Designing an antibody against an archaeal CRAL-TRIO domain-containing protein

The target is a CRAL-TRIO domain-containing protein from Archaea, possibly a single domain of it: MIPPINVLFMGSGAVPQIVWAMKVRKERRQQLVDYIEEVGSRYPEGCPLLLLYDFIFMWHLSTRWLYDMLAQLRYERVVVCPRPFHYIVVRKGV

The starting antibody Fv, with its heavy chain (HC) and light chain (LC) each numbered sequentially, is: VH: QVQLVQSGAEVKKPGSSVKVSCKASGGSYNFRLGYISWVRQAPGQGLEWMGGIFLISGRTNYAQKFQGRVTITADESTSTAYMELSSLRSEDTAVYYCARAEPDLFLEVWGQGTTVTVSS VL: DIQMTQSPSSVSTSVGDRVTITCRASQDIYSKLAWYQQKPGKAPKLLIYDASTLESGVPSRFSGSGSGTDFTLTISTLQPEDFATYYCQQNFDLLLTFGGGTKVDIK

Here is the predicted structure of the unmutated complex.
């Protein structure tokens, strides 16, 4: 039984968990953007909101997460909603 | 414009099952972009959402009251959704509607309704 | 589940009157609320979505307002064809829920 002290002393173990949580959040945001862009390439009017409900269901994300993320992406001008309930990626990380 | 046509009225005995169909027409390419909900209305009562299905993935979502008794399915090749309710009781006597949502979850297009009467 | 409390349950009124129906959500649903009209023996009909946007073909005497938890449907000048039952419905959550309905009857 091995030095659990090294694990506890790395009790900045919260630091790796925080970094992992931030990485997962960033990945999920990017996965959403990539999904909207891929769907938009197949549907000339953009990605319908309905497909984004299916996306969050697949990834076990909440409806609140989706609405908050879409609001953030619109504020940052990463996506636009040129037609009601349809989303288009207009830039990535500007 | 999408139209929804439901199967005809049914008379059932307690303990049996009923399967109602809901055929969409007027938008075969757009069938996959929809969400089909099933909503029932007992005589003199309000609207009660039972569940729905995302047509693109086949994923279903059910109201807790019906969990375990209701099964919602869809067949893309026929543009038809189905709702099956098992272990019928007299209080399941109602009109059953299918309704399509697109591009958000508000129910824009409704079927004509299917009356299901459960009596001994 | 998100509960939708609709009031009044019924109203007796006359052609030409202003009718106000309210709907309250048990939690913040932003503007994710729809209004439906249903006449006896008929399927419901969508009137308003996203709290305030009229569906195509709906007369301008119908209007919706509100956000968050409190919502209102207003019929500014009631017409004979407006006697019906009205339902609100939230579509914020995948577990859709309806209000109890408001029956608008001729006095």

All structures and effects on binding here are computed, so they are plausible estimates rather than measurements.

What happens with HC D104A and LC N91D? HC Asp104 lies against target Leu49 and Phe85 and hydrogen-bonds to target Tyr53, while LC Asn91 grazes target Tyr53 and Tyr67.

Predicted affinity rises, and this design becomes the template, the base for further trials. HC Ala104 keeps only Phe85, and LC Asp91 grazes Tyr53. Elsewhere, LC Asp28 gains a salt bridge to target Arg64, and LC Tyr30 packs against Arg64 and Tyr67. Removing a charge from a hydrophobic patch may help, though neither mutation is tested alone.

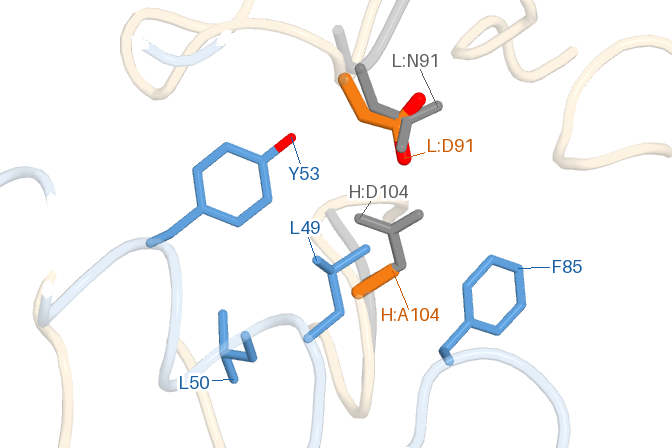
HC D104A and LC N91D, with old side chains gray, new ones orange, and target Leu49, Leu50, Tyr53 and Phe85 blue. Dashes in these pictures mark polar contacts in a single prediction; the text goes by what most predictions agree on, which may be fewer bonds.

How does the design respond to HC T60A with HC E108P? HC Thr60 only brushes target Phe57, and HC Glu108 has no stable contact.

The pair outperforms the template in silico and is kept. Neither new residue holds the target, and some packing on target Leu50 and Tyr53 is lost, so the contacts do not explain the gain.

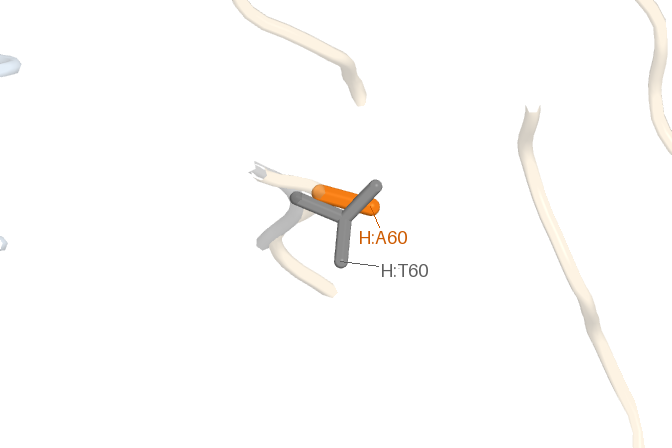
HC T60A, with the old binder overlaid on the new pose and no target residue near enough to draw.

What does HC P103F do? HC Pro103, in CDR-H3, rests on target Pro48, Phe85 and His86, and its backbone hydrogen-bonds to that of target Leu49 and Leu50.

Computed binding holds steady, and the template stays. The phenylalanine keeps all these partners but Pro48. Backbone bonds need no particular side chain, which probably explains the tolerance.

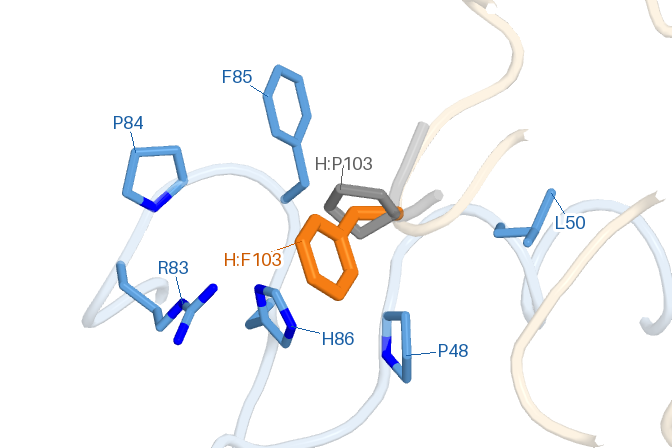
HC P103F beside target Pro48, Leu50, Phe85 and His86.

What follows from replacing two arginines, with HC R32T and HC R59I? HC Arg32 has no lasting contact, whereas HC Arg59 forms a salt bridge with target Asp54 and leans on target Phe57 and Met58.

Predicted affinity is about the same, so neither mutation is kept. HC Thr32 skims target Tyr43, and HC Ile59 retains the packing without the salt bridge, suggesting that the charge is dispensable.

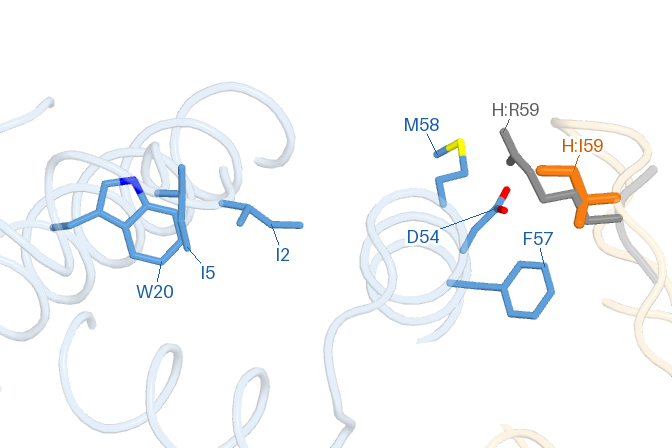
HC R59I with target residues including Asp54, Phe57 and Met58.

What about shrinking a side chain with HC Y35S? In the template, HC Tyr35 makes only glancing contact with target Leu50.

The modelled interaction gets stronger, and the mutation joins the template. HC Ser35 and HC Leu105 now both pack against Leu50, while HC Glu102 lets go of it. Removing the bulky ring may let the target leucine settle between the loops.

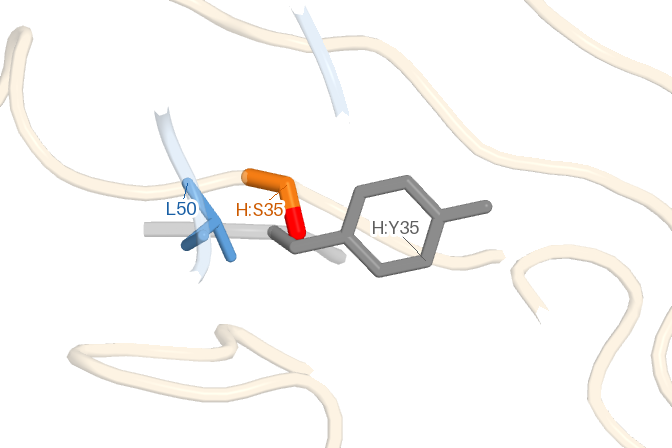
HC Y35S next to target Leu50.

How do HC S57G and HC R59K fare? Both original residues engage target Asp54, the serine by a hydrogen bond and the arginine by a salt bridge, and the arginine also touches target Phe57 and Met58.

Computed binding goes down sharply, and the pair is dropped. HC Gly57 has no steady partner, HC Lys59 keeps only Phe57, and HC Ile56 leaves target Leu51. Since losing the salt bridge is tolerated with isoleucine, the likely cost is losing both polar links, or loosening the loop with glycine.

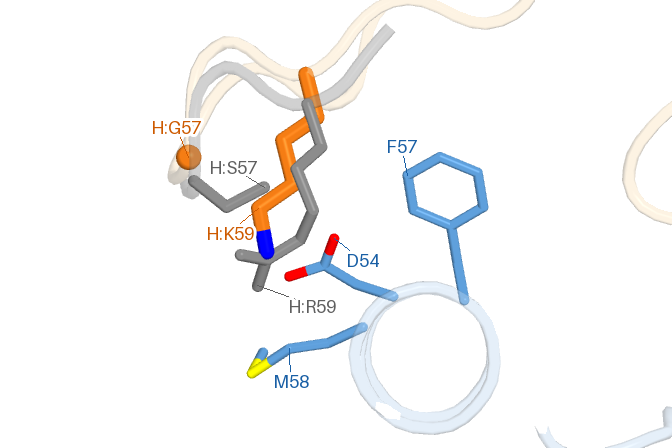
HC S57G and HC R59K with target Asp54, Phe57 and Met58.

Does a longer acid, through LC D50E, change anything? LC Asp50 sits against target Phe85.

The variant ties with the template in silico and is not adopted. Glutamate reaches the same ring, so exact length seems unimportant here.

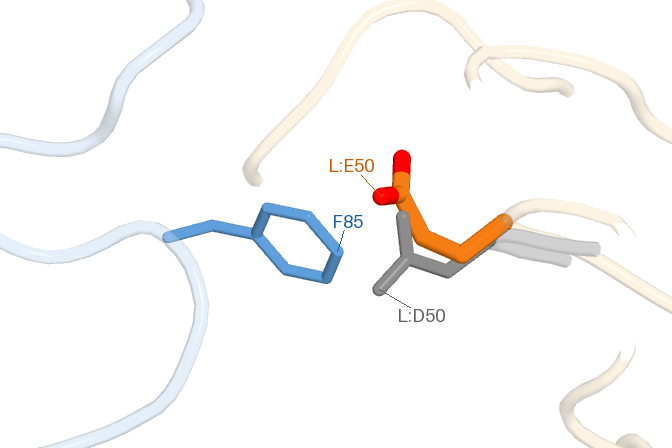
LC D50E beside target Phe85.

What comes of HC G34L with LC F92G? HC Gly34 grazes target Leu50. LC Phe92 lies on target Thr63 and Tyr67 and makes a backbone hydrogen bond to target Tyr53.

Predicted affinity hardly moves, leaving the template in place. HC Leu34 still only grazes Leu50. LC Gly92 makes backbone hydrogen bonds to Thr63 and Tyr67, LC Tyr30 packs against Tyr67, and LC Leu94 reaches target Tyr53 and Ile56. These gains may offset the missing ring.

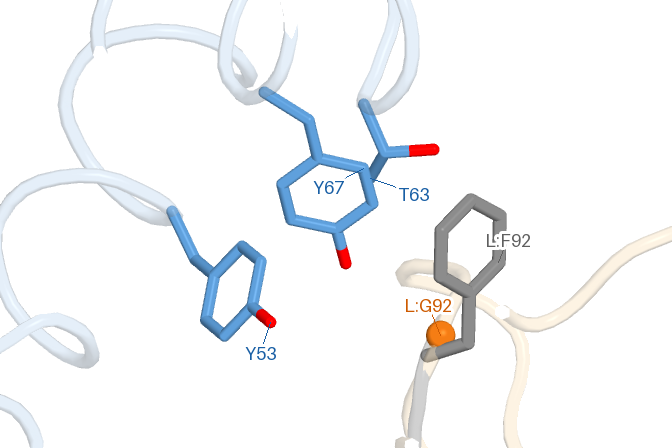
LC F92G with target Tyr53, Thr63 and Tyr67.

And HC F31W with LC K32M? HC Phe31 has no stable contact, and LC Lys32 lies along target Tyr67.

The modelled interaction is essentially unchanged, and so the template stands. HC Trp31 finds no partner, while LC Met32 keeps Tyr67, a contact that probably relies on the long side chain more than on charge.

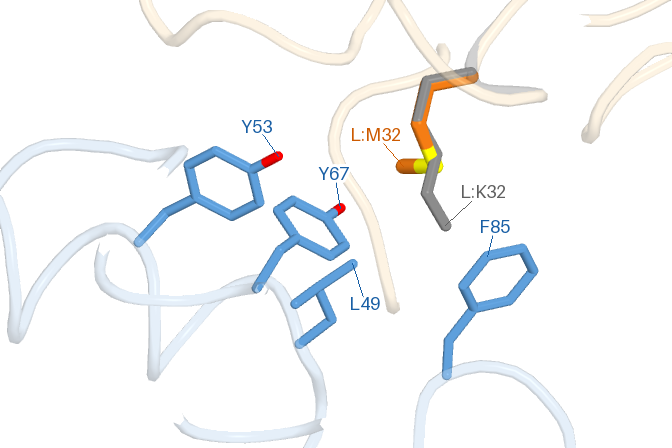
LC K32M near target Leu49, Tyr53, Tyr67 and Phe85, with the old binder overlaid on the new pose.

What does a proline do in the trial of HC A104P? HC Ala104 touches target Phe85.

It is predicted to weaken binding greatly, so alanine stays. The proline still meets Phe85 and a few contacts appear elsewhere, but HC Ser35, HC Phe54 and HC Arg59 lose target Leu50, Asp54 and Met58, respectively. A second consecutive proline may constrain CDR-H3 and shift the fit of neighboring loops.

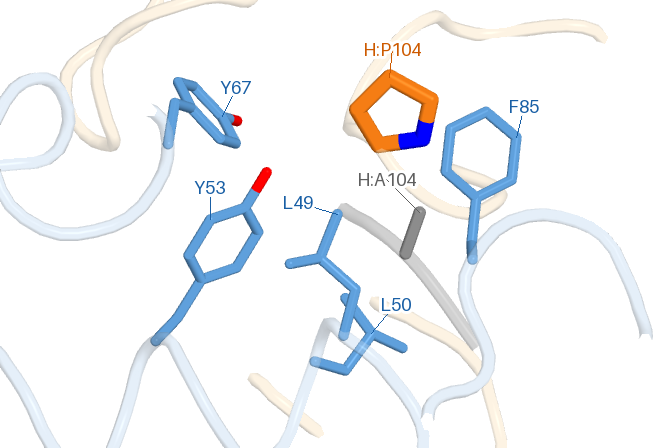
HC A104P among target Leu49, Leu50, Tyr53, Tyr67 and Phe85.

What if one ring goes and another arrives, with HC F54T and HC L105F? HC Phe54 spans target Leu50, Tyr53, Asp54 and Phe57, and HC Leu105 shares Leu50 and Tyr53.

Predicted affinity falls steeply, and both mutations are discarded. HC Phe105 keeps the leucine's partners, but HC Thr54 scarcely reaches the target. Threonine is probably too small to cover this helix face, though the other mutation may contribute.

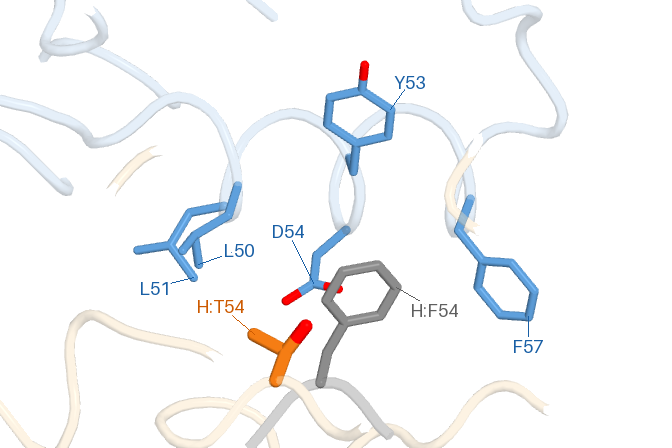
HC F54T facing target Leu50, Leu51, Tyr53, Asp54 and Phe57.

How does HC F54I do alongside HC A104E? HC Phe54 covers that same helix face, and HC Ala104 meets target Phe85.

This pair underperforms by a wide margin in silico and is set aside. HC Ile54 touches only target Asp54. HC Glu104 keeps Phe85, but HC Pro103 loses its backbone bond to target Leu49. Reduced coverage, a charge returning to the hydrophobic patch, or both could be responsible.

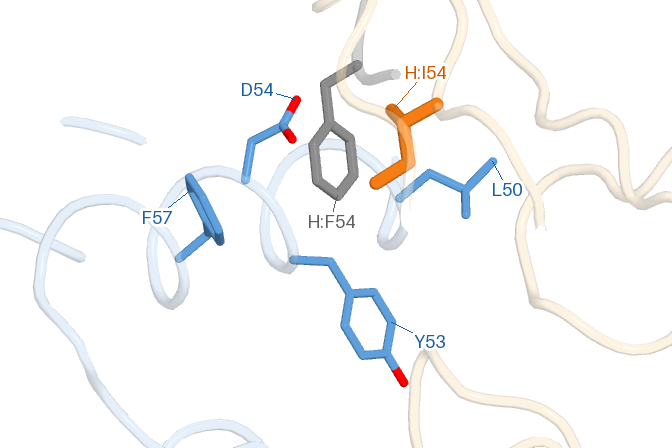
HC F54I with target Leu50, Tyr53, Asp54 and Phe57.

What does added bulk from HC A101L bring? HC Ala101 lightly touches target Leu50.

The modelled interaction gets much weaker, and the template is retained. HC Leu101 does pack against Leu50, but HC Leu105 loses that contact and HC Ile56 loses target Leu51. The larger side chain seems to crowd out existing packing.

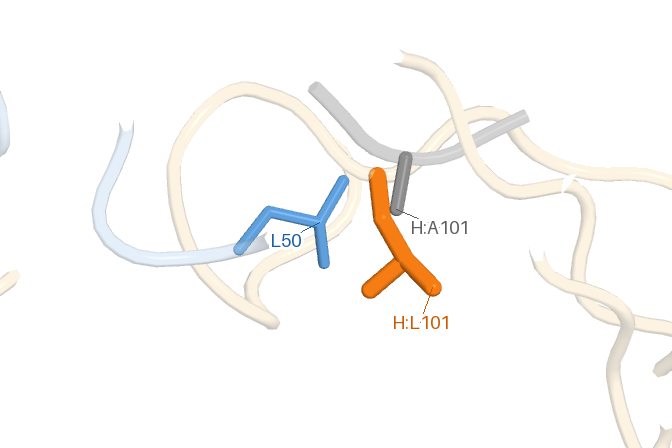
HC A101L next to target Leu50.

How does a small polar residue behave in HC P103S? HC Pro103 contacts target Pro48, Phe85 and His86, with backbone bonds to target Leu49 and Leu50.

Computed binding stays level, and proline remains. Serine packs only against Phe85 yet keeps both backbone bonds, again suggesting that the main chain matters most here.

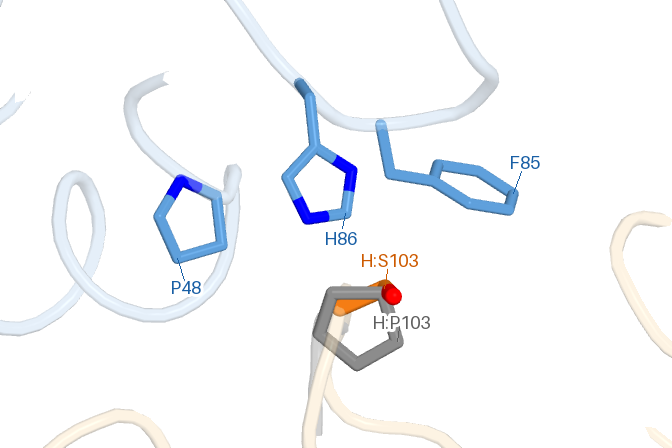
HC P103S beside target Pro48, Phe85 and His86.

Where do HC G34P and LC F92L lead? HC Gly34 brushes target Leu50, while LC Phe92 engages target Tyr53, Thr63 and Tyr67.

Predicted affinity falls far below that of the template, which is kept. Both positions retain their partners, so the contacts offer no explanation. Given the tolerance of the earlier pair at these sites, backbone strain from proline is a reasonable guess.

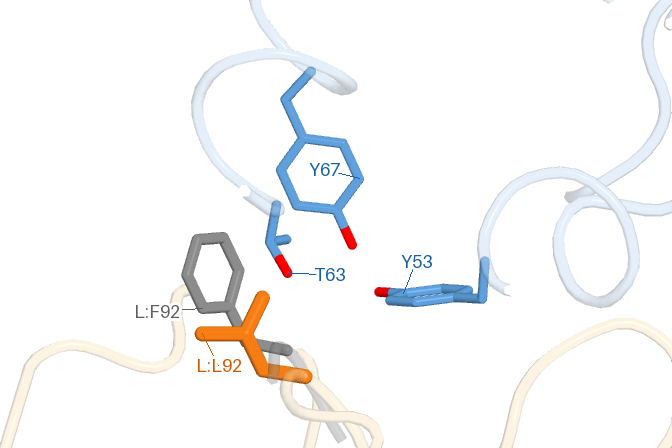
LC F92L with target Tyr53, Thr63 and Tyr67.

What results from HC S57H with LC K32L? HC Ser57 hydrogen-bonds to target Asp54, and LC Lys32 rests on target Tyr67.

Computed binding goes down a long way, and neither mutation is carried forward. LC Leu32 keeps Tyr67, but HC His57 presses on Asp54 without the hydrogen bond. Despite new LC contacts elsewhere, some packing on target Leu50 and Phe57 disappears. Both trials that replace this serine suffer, which implicates its bond without isolating it.

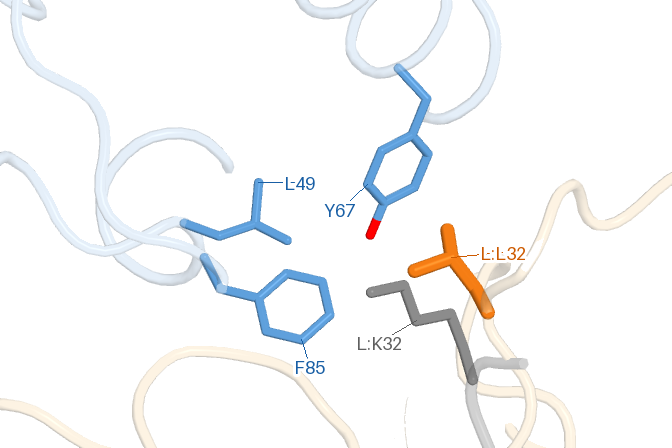
LC K32L near target Leu49, Tyr67 and Phe85.

What happens when LC D50G removes the side chain that sits against target Phe85?

Predicted affinity is much the same, and the template does not change. Glycine loses the contact, but Phe85 has several other antibody partners that presumably suffice.

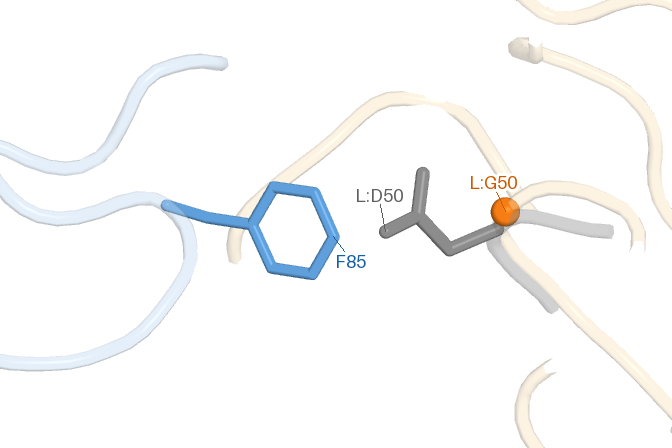
LC D50G beside target Phe85.

The best design carries HC Y35S, T60A, D104A and E108P with LC N91D. It far outperforms the starting antibody in silico, and its interface is predicted with confidence: VH: QVQLVQSGAEVKKPGSSVKVSCKASGGSYNFRLGSISWVRQAPGQGLEWMGGIFLISGRANYAQKFQGRVTITADESTSTAYMELSSLRSEDTAVYYCARAEPALFLPVWGQGTTVTVSS VL: DIQMTQSPSSVSTSVGDRVTITCRASQDIYSKLAWYQQKPGKAPKLLIYDASTLESGVPSRFSGSGSGTDFTLTISTLQPEDFATYYCQQDFDLLLTFGGGTKVDIK

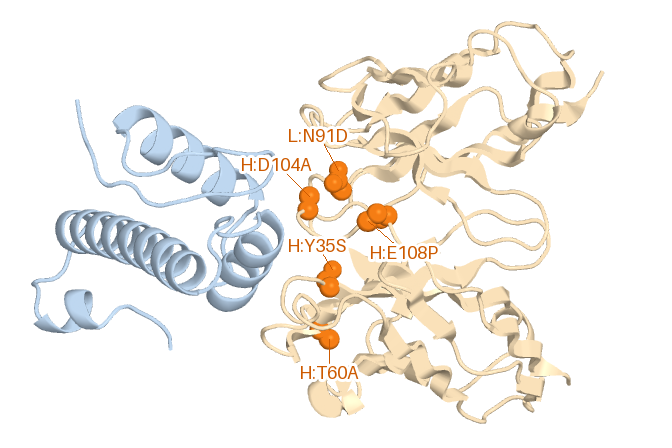
The final complex, with the target pale blue, the binder pale orange and the side chains that differ from the start as orange spheres.

What, then, does this target want from a binder? The predictions favor an aromatic ring at HC 54 across target Leu50, Tyr53, Asp54 and Phe57, and a small hydrogen-bond donor at HC 57 for Asp54, although both lessons come from paired mutations. Around target Leu50, they favor small side chains at HC 35 and HC 101, leaving room for HC Leu105 to pack. In CDR-H3, they favor backbone bonds from HC 103 to target Leu49 and Leu50, with a small, neutral alanine at HC 104 against target Phe85.

The side chains at HC 103 and LC 50 can vary with little predicted effect, and nonpolar packing appears able to serve at HC 59 and LC 32. The changes to avoid, by these predictions, are bulk at HC 101 and proline at HC 104 and, less certainly, proline at HC 34, an acid at HC 104, or the loss of HC Phe54 or HC Ser57.